# Mutating an antibody Fv against a Variovorax DUF3297 family protein

Target, a DUF3297 family protein from Variovorax: MNDTTARPELPDHLSIDPRSPHHVAAVFEHDIGIRFNGKDRADVEEYCISEGWIRVPAGKTVDRKGKPLLLKIKGRVEVFYR

Starting Fv, numbered sequentially along each chain: VH: QVQLVQSGAEVKKPGSSVKVSCKASGGSFRNTIISWVRQAPGQGLEWMGWIYIRRGITNYAQKFQGRVIITADESSNTAYMELNSLKSEDTAVYYCAKLINPEDSDEVYLDSDSTFIWGQGTMVTVSS VL: DIVLTQTPLSLPVSLGDQASISCRSSQSLDNNGVFTYLHWYLQKPGQSPKLLIYKVSDRESGVPDRFSGSGSGTDFTLKISRVEAEDLGVYFCSQFNEALRFTFGAGTKLELK

All structures and binding effects here are computed, not measured, and may be mistaken.

## Heavy Tyr109→Lys/Leu110→Gly and light Gly33→Tyr

In CDR-H3, heavy Tyr109 rests against target Lys72 and Lys74, while heavy Leu110 contacts target Leu71 and pairs backbone to backbone with Lys72. In CDR-L1, the light Gly33 backbone hydrogen-bonds to target Asn37.

Given these mutations, the candidate is expected to bind far more weakly than its parent, the best design so far. No reliable pose emerges. Lysine placed beside lysines, a lost leucine side chain and bulk replacing glycine could each contribute.

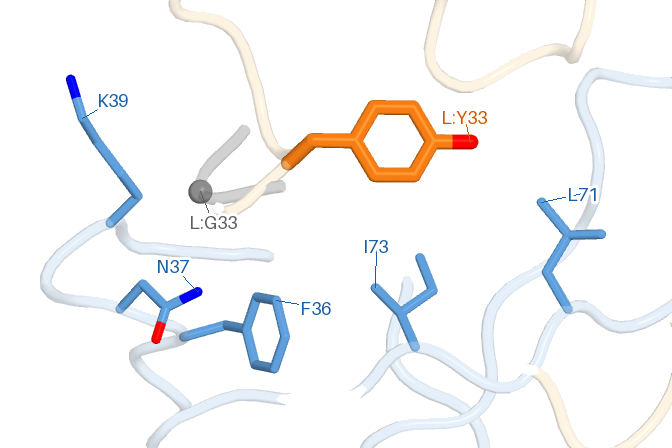
Light Gly33→Tyr, overlaid on the parent's pose near target Asn37, Lys39 and Ile73, with the old side chain gray, the new orange and target residues blue. Throughout, dashed lines are the polar contacts of just the one model drawn; the text follows the consensus of the predictions, so the two can differ.

## Heavy Leu110→Glu

Here heavy Leu110, the neighbor of target Leu71 and Lys72, changes alone. The predicted verdict is greatly reduced binding, with no dependable placement on the target. Glutamate can still form backbone hydrogen bonds, so the likelier problem is charge at a hydrophobic contact.

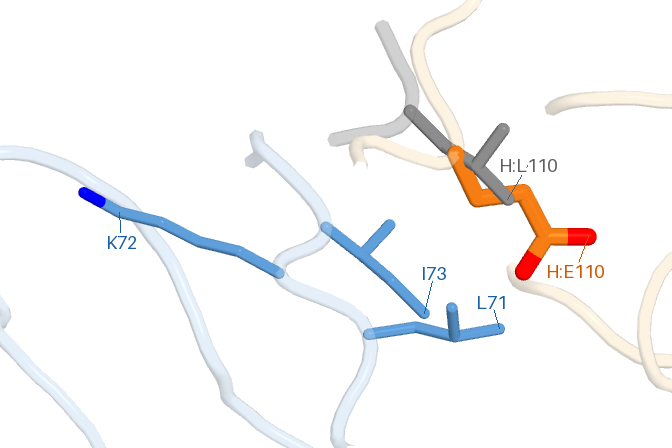
Heavy Leu110→Glu with target Leu71, Lys72 and Ile73.

## Heavy Trp50→His/Ile57→Phe/Glu107→Tyr

Heavy Trp50 and Ile57, in CDR-H2, cover target Thr61 and Leu69, and Ile57 also reaches Asp63. Heavy Glu107 forms salt bridges with target Arg55 and Lys72.

Per the model, this combination probably impairs recognition, and the pose becomes uncertain. Removing the acid and reshaping the hydrophobic patch are both plausible costs, but cannot be separated.

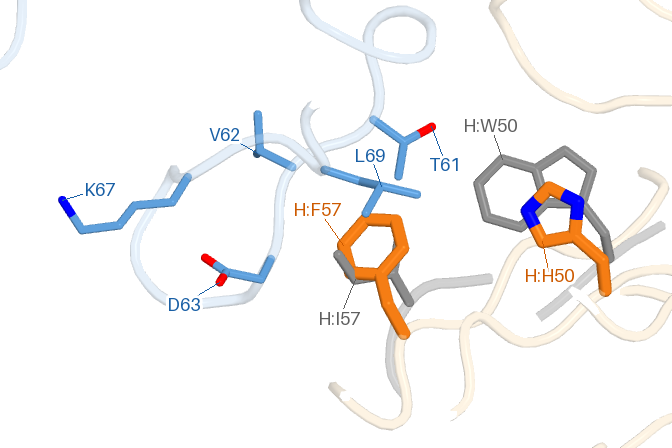
Heavy Trp50→His/Ile57→Phe with target Thr61, Asp63 and Leu69.

## Light Asp30→Leu

Light Asp30, in CDR-L1, only grazes target Lys39. Leucine here likely makes a far looser binder than the parent, and its position on the target is unresolved. So faint a contact does not explain the loss; aspartate may support the loop's shape or complement nearby positive charge.

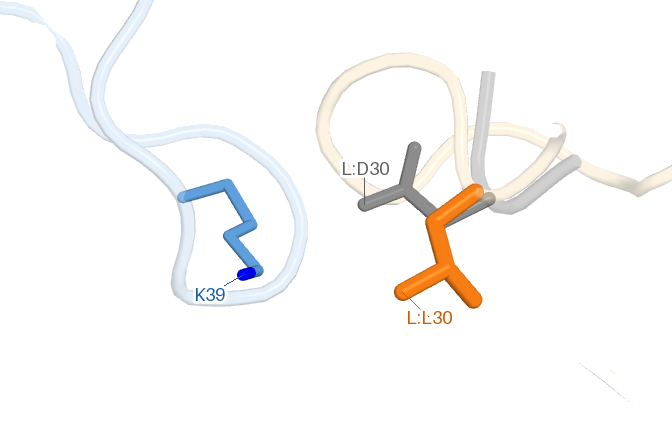
Light Asp30→Leu beside target Lys39.

## Heavy Leu110→Tyr

This mutation puts an aromatic ring where heavy Leu110 meets target Leu71. The candidate's predicted grip is much looser than the parent's, and no convincing complex forms in the model. Since both tyrosine and glutamate fare poorly, the site probably favors leucine's size and shape as well as its nonpolar character.

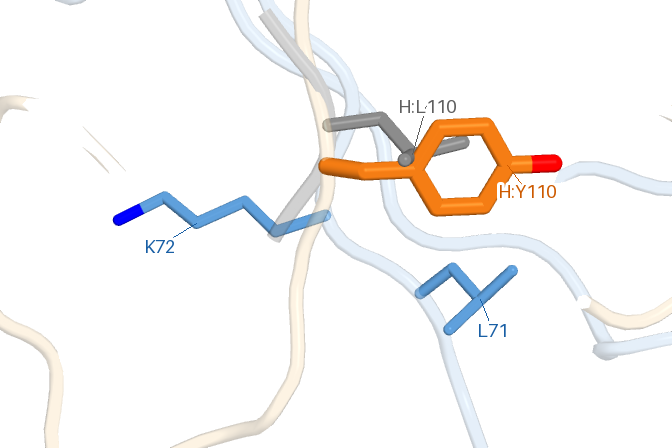
Heavy Leu110→Tyr with target Leu71 and Lys72.

## Light Gly33→Met/Phe35→Trp/Leu100→Arg

Light Gly33 bonds through its backbone to target Asn37, light Phe35 brushes target Lys74, and light Leu100 in CDR-L3 has no stable contact.

With these mutations, the candidate is expected to fall far short of the parent in binding. Its contacts cannot be assigned reliably. Every side chain grows, so crowding is possible, as is repulsion between arginine and this basic surface.

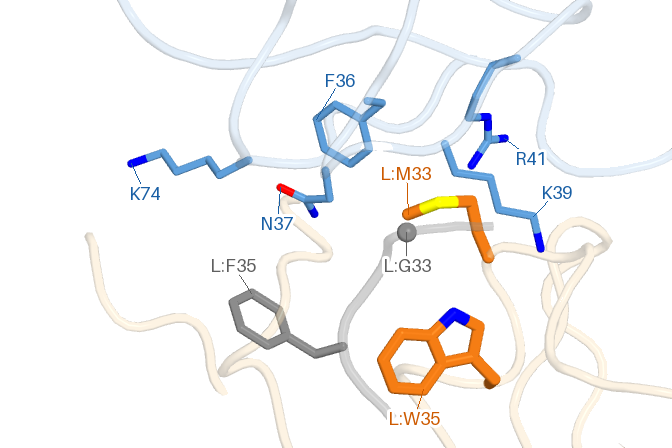
Light Gly33→Met/Phe35→Trp near target Asn37, Arg41 and Lys74.

## Light Ala99→Leu

Light Ala99, in CDR-L3, lies at the edge of contact with target loop residues Ala58 and Gly59. The computed verdict is sharply reduced binding, without a trustworthy pose. The gap beside this loop may be too narrow for leucine.

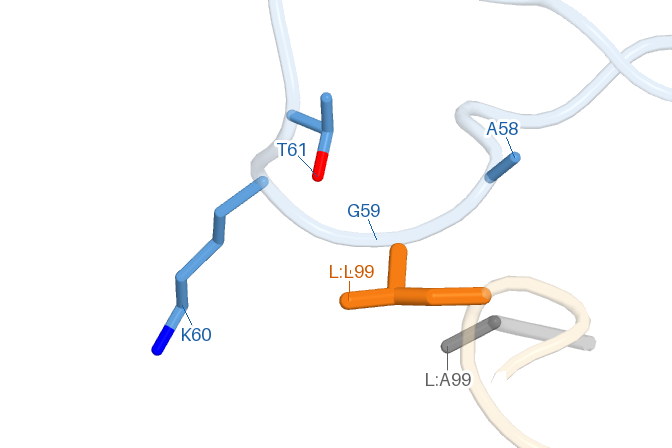
Light Ala99→Leu beside target Ala58, Gly59, Lys60 and Thr61.

## Heavy Tyr52→Phe/Leu110→Gln and light Gly33→Arg

Heavy Tyr52 in CDR-H2 leans on target Leu69, heavy Leu110 on target Leu71, and light Gly33 bonds to target Asn37.

The model suggests that these mutations severely impair recognition, and it settles on no clear arrangement. Polar glutamine at heavy 110 is a reasonable suspect given the single mutations there, though the other changes may contribute.

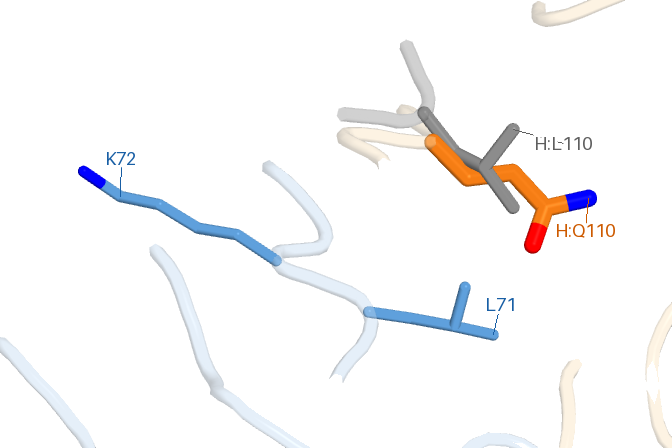
Heavy Leu110→Gln with target Leu71 and Lys72.

## Heavy Trp50→Gly/Tyr52→Gln/Leu110→Asp

Heavy Trp50 and Tyr52 share target Leu69, Trp50 also meets Thr61, and heavy Leu110 adjoins target Leu71.

These mutations likely make a much looser binder, whose docking remains undetermined. They strip hydrophobic surface from both CDR-H2 and CDR-H3, plausibly leaving the target's leucines without partners.

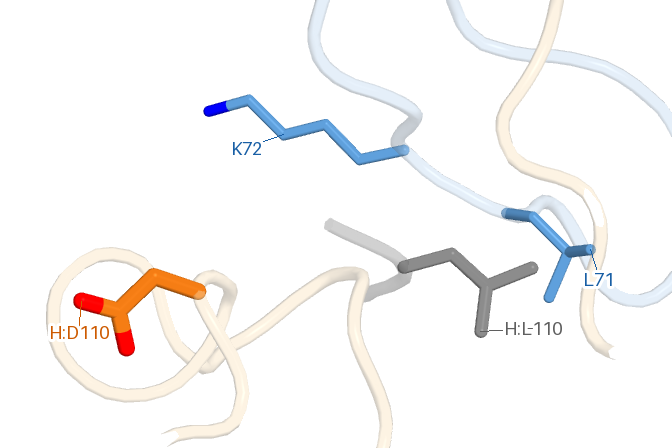
Heavy Leu110→Asp, overlaid on the parent's pose, with target Leu71 and Lys72.

## Light Asn32→Leu

Light Asn32, in CDR-L1, lies against target Arg41 and hydrogen-bonds to it through the binder's backbone. With leucine, the modelled grip is about the same as before. Both interactions persist, suggesting that the amide side chain is dispensable. The parent is retained.

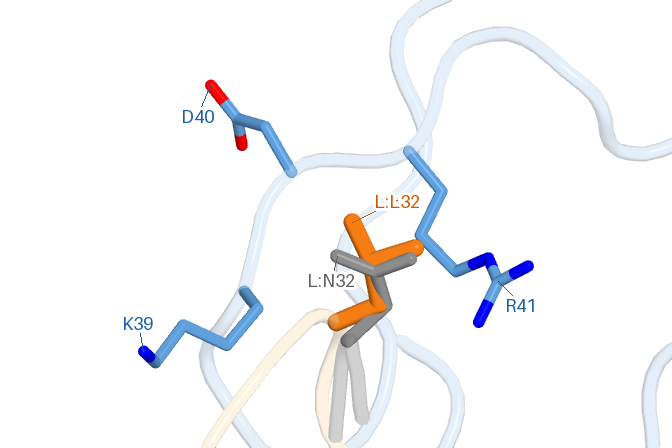
Light Asn32→Leu with target Lys39, Asp40 and Arg41.

## Heavy Asn59→Tyr

Heavy Asn59, in CDR-H2, hydrogen-bonds to target Thr61. Given tyrosine, the candidate is expected to roughly equal the parent in binding. The ring lies against Thr61 in place of the hydrogen bond, while light Glu98 loses contact with target Ile73. Gains and losses apparently balance, and asparagine stays.

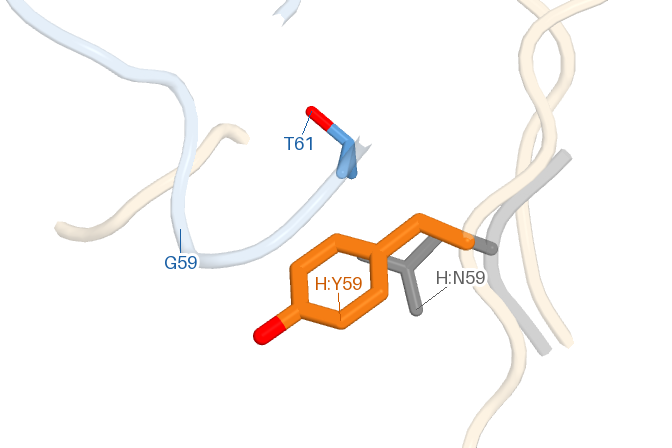
Heavy Asn59→Tyr with target Gly59 and Thr61.

## Heavy Tyr109→Ile

Heavy Tyr109 spans target Lys72 and Lys74, which project from the same face of a strand. The predicted verdict on isoleucine is improved binding, and this candidate becomes the parent.

Ile109 still contacts both lysines. In addition, heavy Leu110 now meets target Ile73, and light Leu100 reaches target Leu71. Beta-branched isoleucine favors an extended backbone and suits the aliphatic stems of lysines, so it may seat CDR-H3 more snugly along the strand.

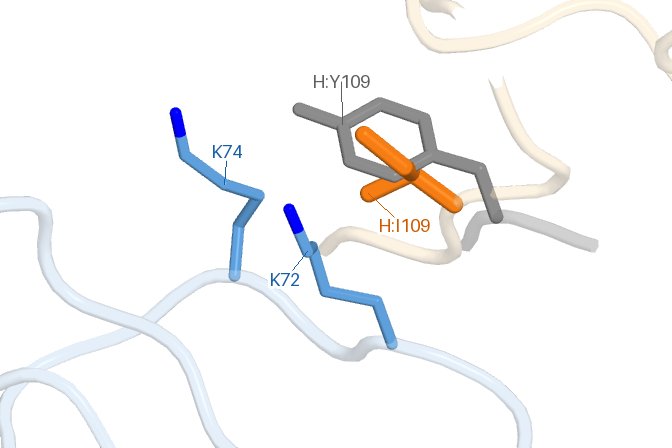
Heavy Tyr109→Ile with target Lys72 and Lys74.

## Light Asp30→Tyr

In the new parent, the light Asp30 backbone hydrogen-bonds to target Lys39. Per the model, tyrosine probably weakens recognition.

Tyr30 loses that bond and merely skims target Asn37. Light Glu98 moves away from target Arg41 and Asp43, losing the salt bridge, and heavy Asn59 loses its bond to target Thr61. New CDR-H2 contacts with target Ala58, Thr61 and Pro68 apparently do not compensate. As with leucine, replacing aspartate may unsettle CDR-L1.

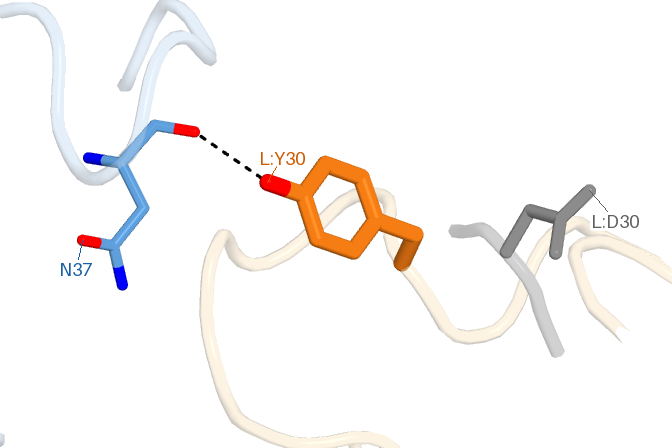
Light Asp30→Tyr near target Asn37.

## Heavy Ile57→Ala and light Phe35→Tyr/Glu98→Val

Heavy Ile57 contacts target Asp63 and Leu69, and light Phe35 faintly touches target Asn37, Ile73 and Lys74. Light Glu98, in CDR-L3, rests on target Ile73 and pairs with Arg41, but sits near the like-charged Asp43.

The combination likely makes a binder neither tighter nor looser, and is not carried forward. Ala57 keeps only Leu69, while Tyr35 settles against Lys74 and hydrogen-bonds to its backbone. Val98 keeps Ile73, shedding both attraction and repulsion. Heavy Arg55 gains packing against Asp63, and the light Asn31 backbone bonds to Arg41. These effects may cancel.

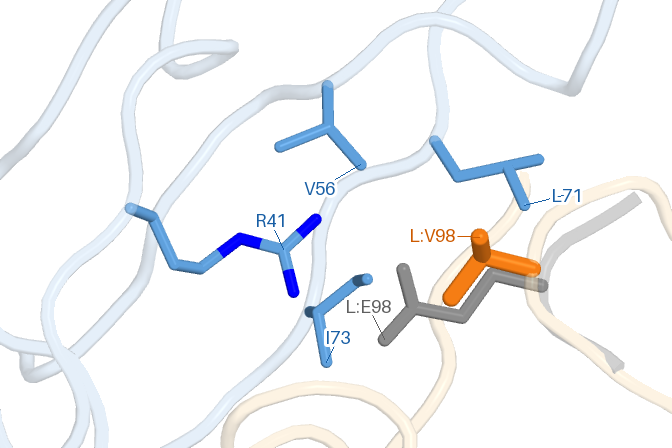
Light Glu98→Val with target Arg41, Val56, Leu71 and Ile73.

## Light Val34→Lys/Phe35→Leu/Glu60→Ala

In CDR-L1 of the parent, light Val34 grazes target Phe36 and Arg41, and light Phe35 skims target Asn37, Ile73 and Lys74. Light Glu60, in CDR-L2, has no lasting contact.

This candidate's predicted grip is tighter than before, and it becomes the parent. Lys34 lies against Arg41, perhaps using its long aliphatic stem despite the shared charge. Leu35 only brushes target Phe36, Asn37, Arg41 and Ile73, and Ala60 stays out of contact. These modest changes explain little, and no single mutation can be credited.

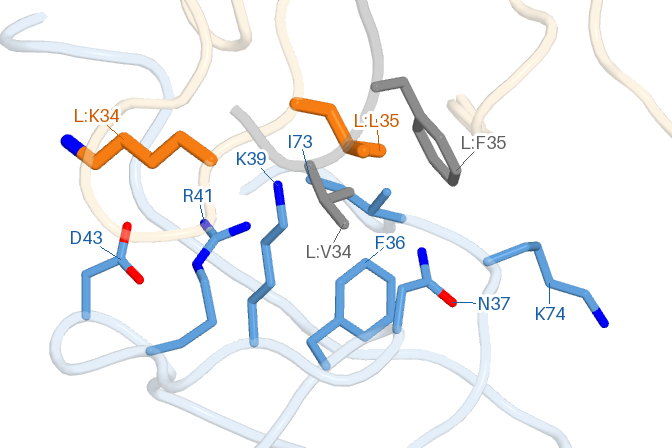
Light Val34→Lys/Phe35→Leu near target Phe36, Asn37, Arg41 and Ile73.

## Heavy Pro102→Asp

Heavy Pro102, in CDR-H3, makes no persistent target contact. Given aspartate, the candidate is expected to bind less well than the parent. Asp102 also makes none, but neighboring heavy Glu103 loses its salt bridge with target Lys74. Proline probably stiffens the loop and positions that glutamate, and it is kept.

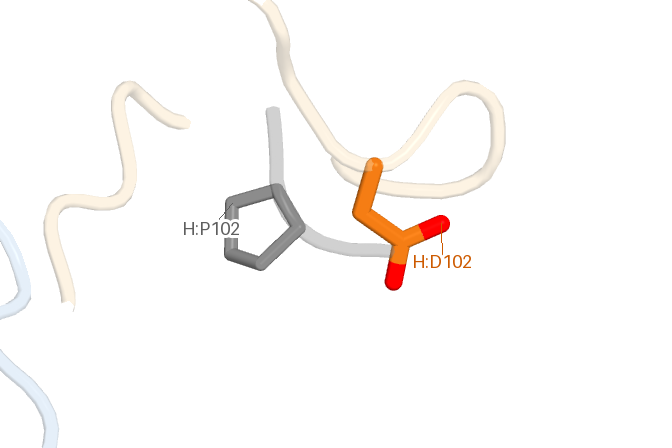
Heavy Pro102→Asp, with the parent overlaid on the candidate's pose and no target residue near enough to draw.

## What the target favors

The best design carries heavy Tyr109→Ile and light Val34→Lys/Phe35→Leu/Glu60→Ala. It is predicted to bind far better than the starting Fv, with a confidently modelled interface.

Final Fv: VH: QVQLVQSGAEVKKPGSSVKVSCKASGGSFRNTIISWVRQAPGQGLEWMGWIYIRRGITNYAQKFQGRVIITADESSNTAYMELNSLKSEDTAVYYCAKLINPEDSDEVILDSDSTFIWGQGTMVTVSS VL: DIVLTQTPLSLPVSLGDQASISCRSSQSLDNNGKLTYLHWYLQKPGQSPKLLIYKVSDRASGVPDRFSGSGSGTDFTLKISRVEAEDLGVYFCSQFNEALRFTFGAGTKLELK

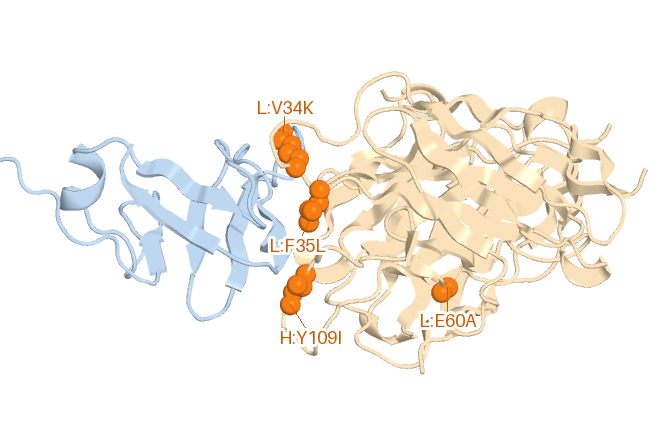
The final complex, with the target pale blue, the binder pale orange and mutated side chains as orange spheres.

The predictions favor a close fit along the target strand from Leu71 to Lys74, made with aliphatic side chains. Heavy Ile109 lies across the lysines, heavy Leu110 contacts Ile73 and pairs with the backbone of Lys72 and Lys74, and heavy Val108 and light Leu100 cover Leu71. Beside this, heavy Trp50, Tyr52 and Ile57 give target Leu69 a hydrophobic partner, while target Thr61 accepts either a hydrogen bond or a ring at heavy 59.

Complementary charges surround this core: heavy Glu107 with target Arg55 and Lys72, heavy Glu103 with target Lys74, heavy Arg55 with target Asp63, and light Glu98 with target Arg41. The last appears negotiable when other changes accompany its loss. Arg41 also takes a backbone hydrogen bond from light Gly33 and packing from light Lys34.

The predictions disfavor charged or aromatic replacements for heavy Leu110, added bulk at light Ala99, and replacing light Asp30 or heavy Pro102, although the last three residues make little or no side-chain contact. Enlarging light Gly33 also warrants caution, though it was tested only alongside other mutations.